The binder covers a mostly β-strand surface of the Clp1 N-terminal beta-sandwich domain-containing protein from Brachionus, along with the loops beside it. It is a 126-residue nanobody, numbered sequentially like the target rather than by an antibody scheme.

Target sequence: MQEFTLEPLTELRIETSVKCTLQLKSGFAEIFGTELSKNKDYTFPNGGKFAAFTWHGCTITISFLKKKII

Starting nanobody: QVQLVESGGGLVQAGGSLRLSCAASGRTDSIVRVGWFRQAPGKEREIVGAIRWRSGKTYYADSVRGRVTISRDYAQNTVYLQMNSLKPEDTAVYYCAAAIMEPIGGATLKLGRLYWGQGTQVTVSS

Folding the sequences together gives this model.
């Protein structure tokens, strides 16, 4: 799990080859124009290409799903 | 490695107009947005508005909507903030900032960072 603090007017762009889960921890952010709820899991499949954008600043976390190796 | 220089600040009477400039130099090819911010004494820095670098699409904070216009000159890498119907509460140091995307996880993650100018003072007298 990685935590990112985004400055106002900036975004975090994600191009993932694995499933990932994003949470808004503080502030305000949107993905594809949709406002995120705090502490809610937003899950994106492998091959996802998206960005979390903030007008006023935010803190978000991203967790990448690790495949179990057997 | 982007440099921003604001200019055009000054003293203006309420109801007046002022145009600020933000000249960008250096690695301007990585800019995705330019924002105007302001900070009044004893207050936190707040966004005034922004322009998407390539498309020219603009955004304005509610407190200034209808009174400001942001535009750009692609040839001179300069962004302008035109302010009209100025009020004493618009008194602040105005900053421009460029949002630049930086890789932070190989091909997976890019994070926007702001690069700031030095600021220019706007004082609106009643």
């Amino acid at each position: 799990m990685q935590e990112f603090t985004l400055e106002p007017l900036t975004e975090l762009r994600i191009e993932t080859s694995v499933k990932c889960t994003l949470q808004l921890k503080s502030g305000f952010a949107e993905i594809f124009g949709t406002e995120l709820s705090k502490n809610k899991d937003y899950t994106f499949p492998n091959g996802g290409k998206f960005a979390a954008f903030t007008w006023h600043g935010c803190t978000i976390t991203i967790s990448f799903l690790k495949k179990k190796i057997i | 490695q982007v440099q921003l220089v604001e200019s055009g600040g000054g003293l203006v009477q309420a109801g007046g107009s002022l145009r600020l400039s933000c000249a960008a130099s250096g690695r301007t090819d990585s800019i995705v947005r330019v924002g105007w911010f302001r900070q009044a004494p004893g207050k936190e820095r707040e966004i005034v508005g922004a322009i998407r670098w390539r498309s020219g699409k603009t955004y304005y904070a509610d407190s200034v909507r209808g009174r400001v216009t942001i535009s750009r000159d692609y040839a001179q890498n300069t962004v302008y903030l035109q302010m009209n119907s100025l009020k004493p509460e618009d008194t602040a140091v105005y900053y421009c900032a460029a949002a630049i995307m930086e890789p932070i996880g190989g091909a997976t993650l890019k994070l926007g960072r702001l690069y700031w100018g030095q600021g220019t003072q706007v004082t609106v007298s009643s």

The nanobody's CDR3 runs alongside a target strand, with Thr108, Lys110 and Gly112 making backbone hydrogen bonds to the target's Glu15, Arg13 and Glu11. Its Arg33, in CDR1, forms a salt bridge with that same Glu11. Framework residues Phe37 and Ile47 and CDR2's Ala50 gather around the target's Leu9.

All structures and binding effects here are model predictions, and experiments might show something different. Each design mutates the current lead, initially the starting nanobody.

## Design 1: Neighbors in CDR3

L109I/K110L leaves predicted binding essentially unchanged. Ile109 touches the target's Phe4 and Ile14, as leucine does. Leu110 keeps the backbone hydrogen bond to the target's Arg13 and adds packing against it. These swaps preserve the existing contacts without a net advantage, so the starting nanobody remains the lead.

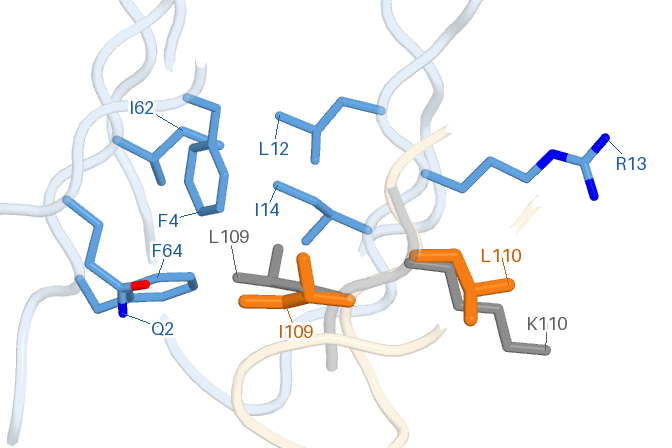
L109I/K110L near the target's Phe4, Arg13 and Ile14, with old side chains gray, new ones orange and target residues blue. Only one of the repeated predictions is pictured each time, with dashes for its possible hydrogen bonds; the description keeps to bonds found in a majority of the models.

## Design 2: The glycine at 112

With G112L, the modelled interface deteriorates. Leu112 retains the backbone bond to the target's Glu11 and packs against Thr10 and Glu11. Elsewhere, the binder's Tyr59 gains a hydrogen bond to His56 and Leu109 reaches Leu12, but Leu114 loses its backbone bond to Glu7. Making room for a side chain may shift CDR3 at a cost the added contacts cannot repay.

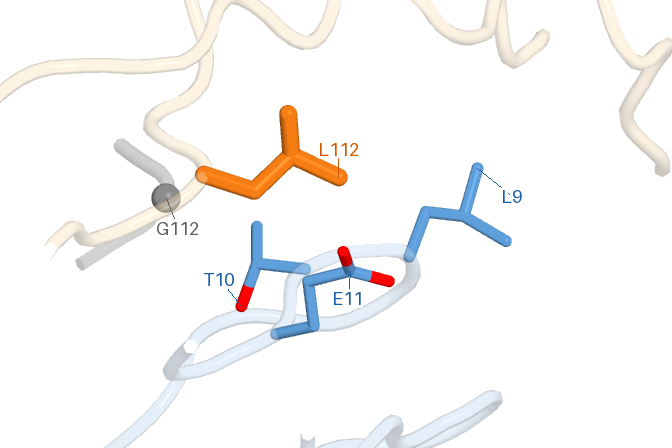
G112L beside the target's Leu9, Thr10 and Glu11.

## Design 3: Two CDR3 alanines

A99K/A107P makes predicted binding much weaker, and the nanobody can no longer be placed reliably. In the lead, Ala99 only grazes the target's Leu9 and Thr10, and Ala107 its Glu15. Lysine may crowd the first spot, or proline may distort the approach to the paired strand.

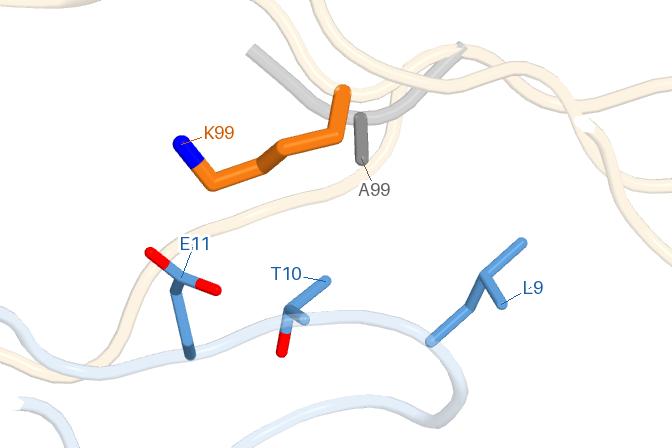
A99K laid onto the lead's pose, near the target's Leu9, Thr10 and Glu11.

## Design 4: Positions 33 and 99

The modelled interface deteriorates sharply with R33V/A99W, leaving no dependable pose. Valine cannot reproduce Arg33's salt bridge to the target's Glu11 and has less reach toward Phe53. Tryptophan also puts a large ring where alanine sits near Leu9, so either mutation could be responsible.

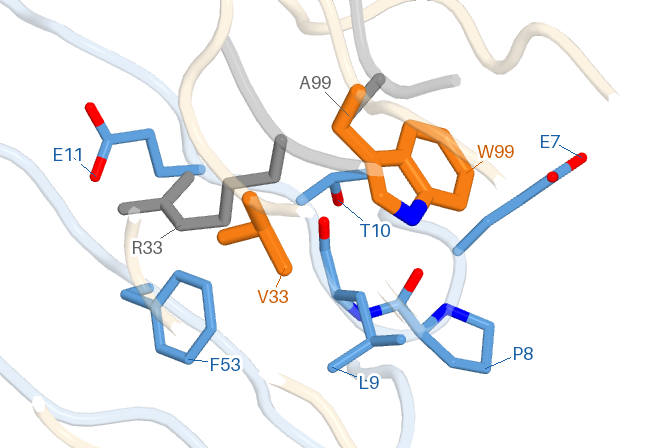
R33V/A99W with the target's Leu9, Thr10, Glu11 and Phe53.

## Design 5: Aromatics at 59 and 114

Predicted binding is far weaker for Y59W/L114F, whose placement is uncertain. In the lead, CDR2's Tyr59 rests on the target's Trp55, while Leu114 packs against Glu7, Pro8 and Thr10 and makes a backbone bond to Glu7. Both replacements are bulkier and may not fit against these loops.

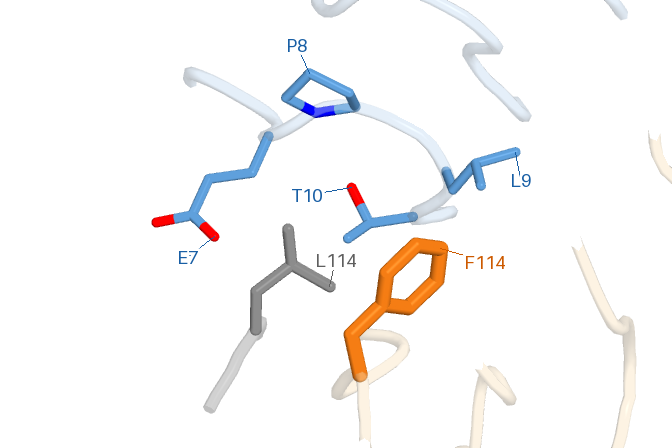
L114F beside the target's Glu7, Pro8 and Thr10.

## Design 6: Two CDR3 leucines

L111M/L114F also yields much weaker predicted binding, with no trustworthy arrangement of the chains. Flexible methionine replaces a leucine that nestles against the target's Leu6 and Leu12. Phe114 recurs from the previous design, which casts suspicion on it, although it is never tested alone.

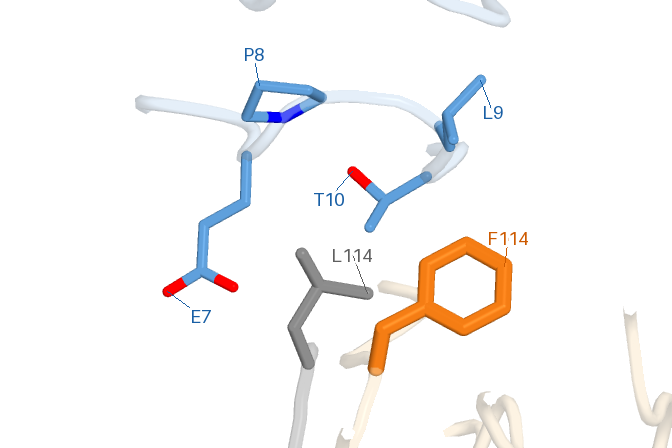
L114F near the target's Glu7, Pro8, Leu9 and Thr10.

## Design 7: Positions 32 and 111

Under V32W/L111I, the modelled interface deteriorates. Val32 in CDR1 only brushes the target's Arg13, whereas Trp32 packs on Thr10, Glu11 and Phe53. Ile111 keeps the contacts with Leu6 and Leu12. However, the binder's Arg33 loses its salt bridge to Glu11, suggesting that the new ring displaces an interaction worth more than its own packing.

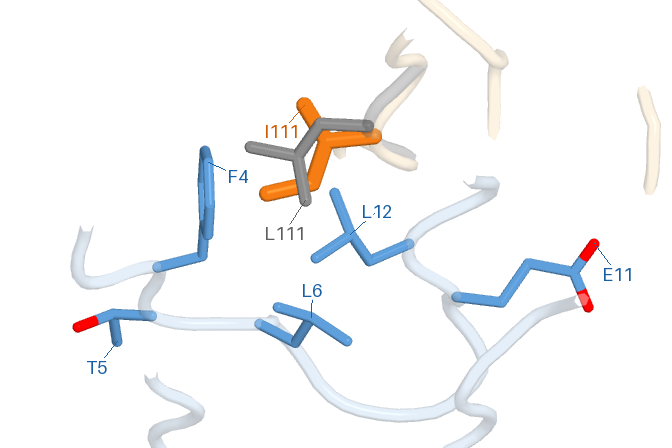
L111I among the target's Phe4, Leu6 and Leu12.

## Design 8: Facing the target's loops

Y59K/L114I weakens predicted binding. Lys59 still lies against the target's Trp55, but brings a charge to an aromatic neighbor. Ile114 holds on to Glu7 while losing Pro8 and Thr10, perhaps because it branches closer to the backbone than leucine. Either change could account for the decline.

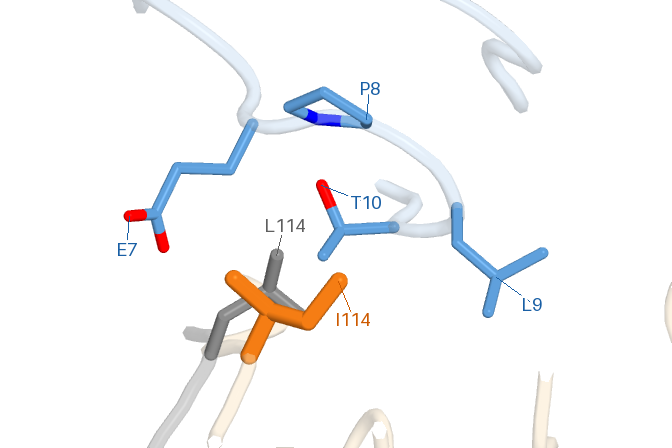
L114I with the target's Glu7, Pro8 and Thr10.

## Design 9: A ring at 33

R33F alone makes predicted binding far weaker, and no convincing pose emerges. Phenylalanine could in principle pack with the target's Phe53, but it cannot pair with the carboxylate of Glu11. This single mutation is the clearest evidence that Arg33 matters, probably through its charge and hydrogen bonding.

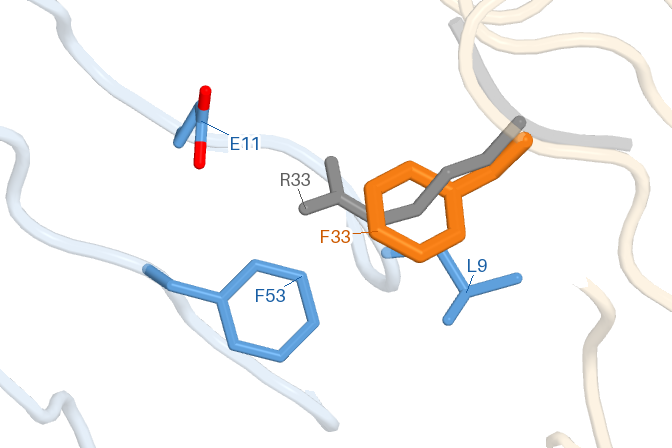
R33F near the target's Leu9, Glu11 and Phe53.

## Design 10: Positions 33 and 101

With R33K/M101F, the modelled interface deteriorates greatly and the binder's position becomes unreliable. Lysine keeps the positive charge but lacks arginine's reach and flat guanidinium group. Meanwhile, a rigid ring replaces CDR3's Met101, which lies across the target's Glu11 and Arg13. The pairing leaves open whether lysine alone would serve.

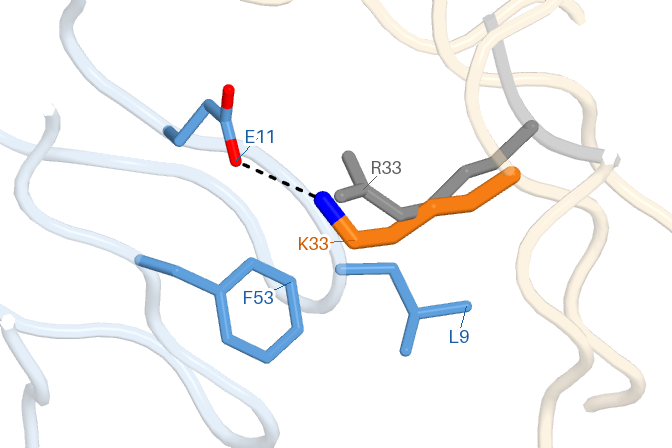
R33K near the target's Leu9, Glu11 and Phe53.

## Design 11: Proline at 112

Predicted binding is much weaker after G112P, with no credible docked structure. Gly112 pairs its backbone with the target's Glu11, whereas proline lacks an amide hydrogen and restricts backbone angles. Together with G112L, this suggests that the position suits a small, flexible residue.

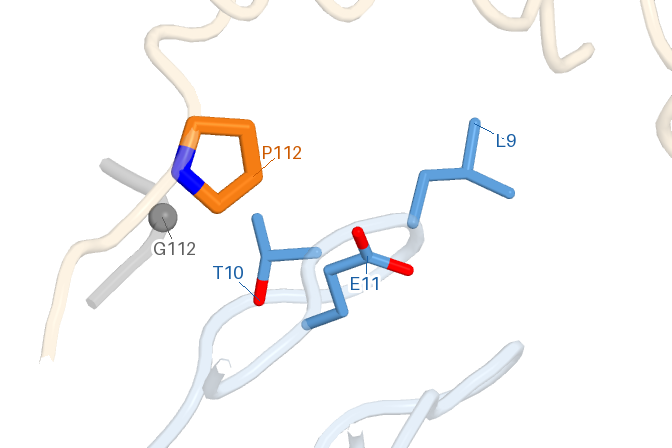
G112P beside the target's Thr10 and Glu11.

## Design 12: Positions 104 and 113

I104V/R113K improves the modelled interface and becomes the current lead. The smaller Val104 packs on the target's Phe4 just as isoleucine does. Lys113, like arginine, stays positive and only skims Glu7 and Thr10. The contacts do not explain the gain, and neither CDR3 mutation can be credited separately.

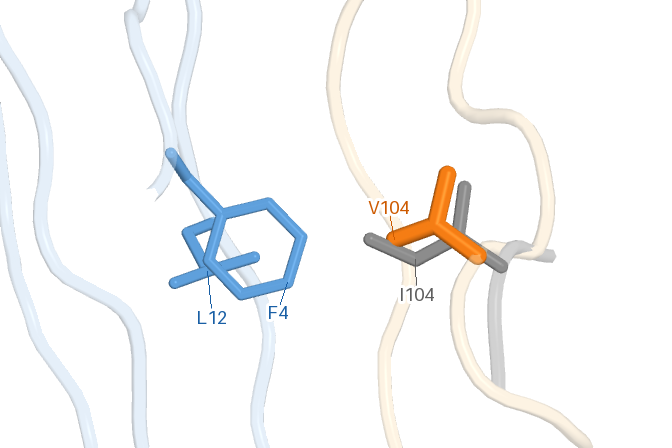
I104V near the target's Phe4 and Leu12.

## Design 13: Positions 59 and 107

Y59L/A107R gives stronger predicted binding, and both mutations are carried forward. Leu59 maintains the packing on the target's Trp55. Arg107 lightly touches Glu15, where alanine has no steady contact. The binder's Ile47 now reaches Trp55 and Arg33 packs on Leu9, though Leu114 loses Pro8. A smaller hydrophobe at 59 may let the surfaces settle together, or the positive charge near Glu15 may help.

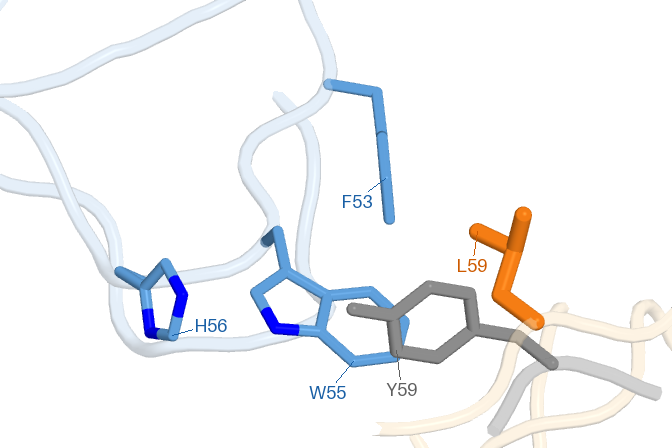
Y59L with the target's Phe53, Trp55 and His56.

## Design 14: The start of the paired strand

For T108Y/L109V, predicted binding is weaker. Tyr108 keeps threonine's contacts with the target's Glu15 and Phe64, adding packing on Thr16 and a hydrogen bond to Ser17. Val109 retains Phe4 and Phe64 but trades Ile14 for Leu12. The shorter side chain may fill this hydrophobic patch less well, though tyrosine could also carry a cost.

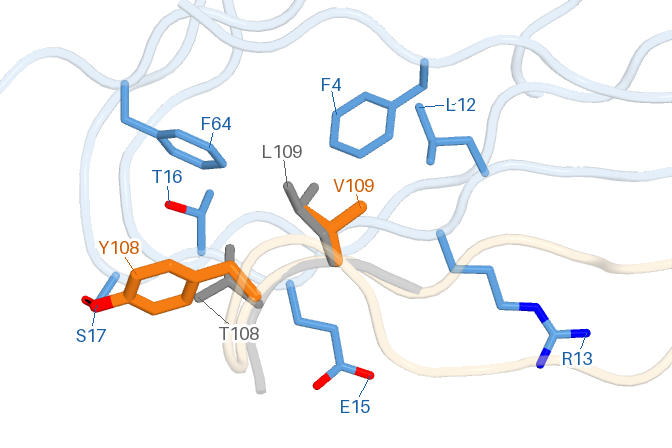
T108Y/L109V near the target's Phe4, Leu12, Glu15, Thr16, Ser17 and Phe64.

## Design 15: Positions 35 and 109

G35R/L109Y causes a steep deterioration of the modelled interface, leaving the pose unresolved. CDR1's Gly35 sits at the fringe of the target's Leu9, where arginine would introduce bulk and charge. Tyr109 would have to fit a larger, more polar group among Phe4, Ile14 and Phe64. Crowding at either site is plausible.

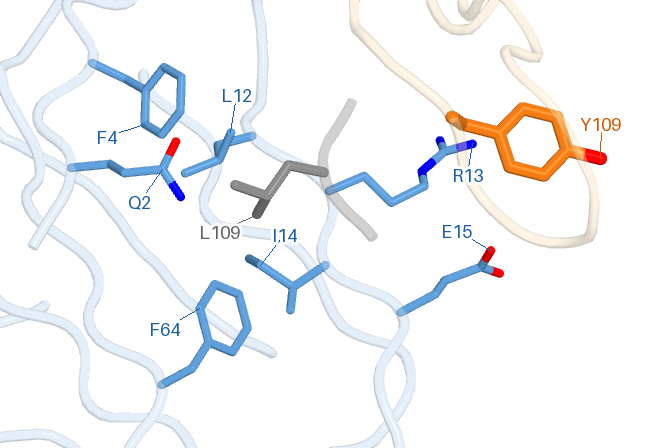
L109Y laid onto the lead's pose, near the target's Phe4, Ile14 and Phe64.

## Design 16: Positions 33 and 114

R33V/L114R leaves predicted binding far weaker. Val33 loses the target's Glu11 and Phe53 and scarcely reaches Leu9. Arg114 gives up Glu7 and Thr10, instead hydrogen bonding to the backbone of Pro8 and Leu9 and packing on Leu9. The binder's Arg52 takes over the salt bridge to Glu11, but this substitute does not appear to offset the losses.

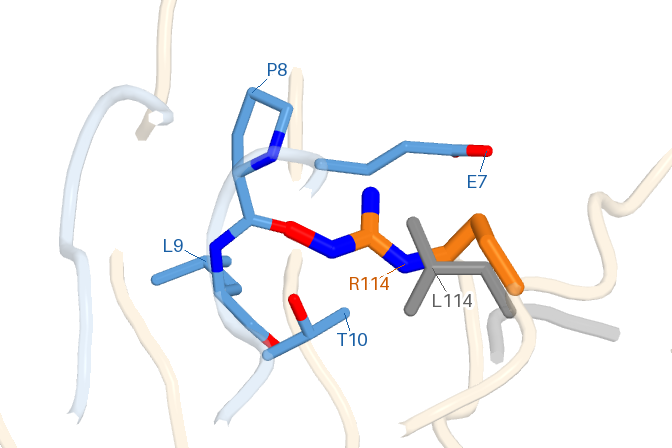
L114R beside the target's Glu7, Pro8, Leu9 and Thr10.

## Design 17: Two positive residues in CDR3

The modelled interface deteriorates severely with R107N/K113Y, and the complex has no well-defined arrangement. In the lead, Arg107 and Lys113 only brush the target's Glu15 and Glu7, respectively. Such light contacts hardly explain the result, but removing positive charges near these glutamates, or altering the shape of CDR3, might.

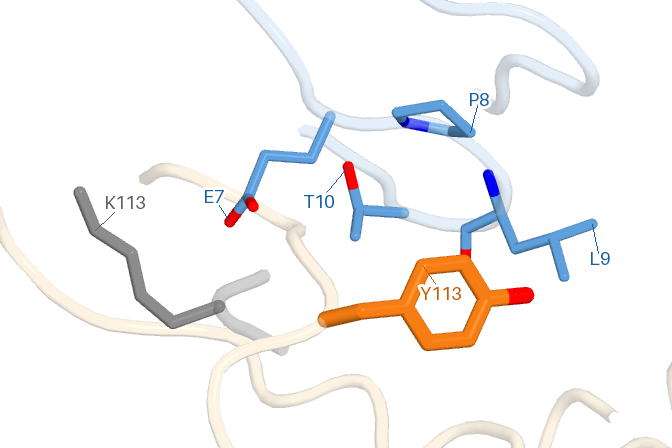
K113Y laid onto the lead's pose, near the target's Glu7 and Thr10.

## Design 18: Position 110

K110Y strengthens predicted binding and becomes the current lead. Tyr110 makes the same backbone bond to the target's Arg13 as lysine, so its contacts do not explain the gain. Tyrosine favors β-strands and removes a positive charge near Arg13, and either could help. Charge may not be the whole story, since K110L brings no gain when paired with L109I.

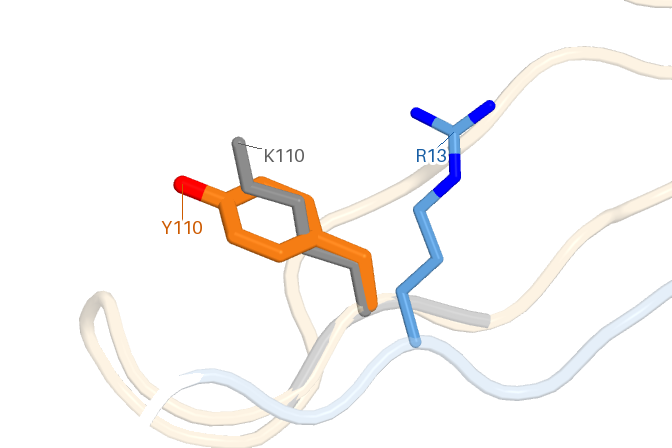
K110Y beside the target's Arg13.

## What this target wants

The best design carries Y59L/I104V/A107R/K110Y/R113K. Its predicted binding is much stronger than the starting nanobody's, and its interface is modelled with confidence.

Final nanobody: QVQLVESGGGLVQAGGSLRLSCAASGRTDSIVRVGWFRQAPGKEREIVGAIRWRSGKTLYADSVRGRVTISRDYAQNTVYLQMNSLKPEDTAVYYCAAAIMEPVGGRTLYLGKLYWGQGTQVTVSS

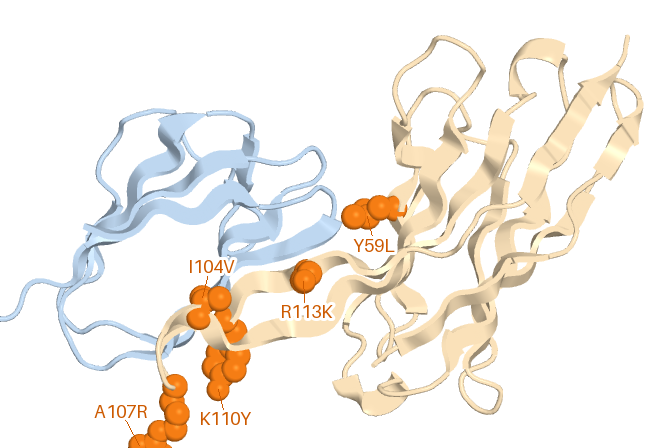
The final complex, with the target pale blue, the binder pale orange and side chains that differ from the start as orange spheres.

The predictions favor keeping the backbone pairing of binder positions 108, 110 and 112 with the target's Glu15, Arg13 and Glu11, with tyrosine at 110 and glycine at 112. They also favor Arg33, which in the final model bridges to Glu11, hydrogen bonds to Leu9's backbone and packs on Leu9 and Phe53.

Around these polar contacts, the preferred side chains are mostly aliphatic and moderate in size. The binder's Val104 and Leu109 cover the target's Phe4, Leu111 meets Leu6 and Leu12, Met101 spans Glu11 and Arg13, and Leu114 holds Glu7 and Thr10. Leu59 lies on Phe53 and Trp55, while Phe37, Ile47 and Ala50, never varied, surround Leu9. Positive residues at 107 and 113 appear to suit the nearby glutamates, though that evidence comes from paired mutations.

The predictions argue against replacing Arg33 or Gly112. Less certainly, since the mutations come in pairs, they disfavor changing Leu114 or adding bulk at 32, 35 or 99. Extra contacts are a poor guide on this surface when they come at the expense of existing ones.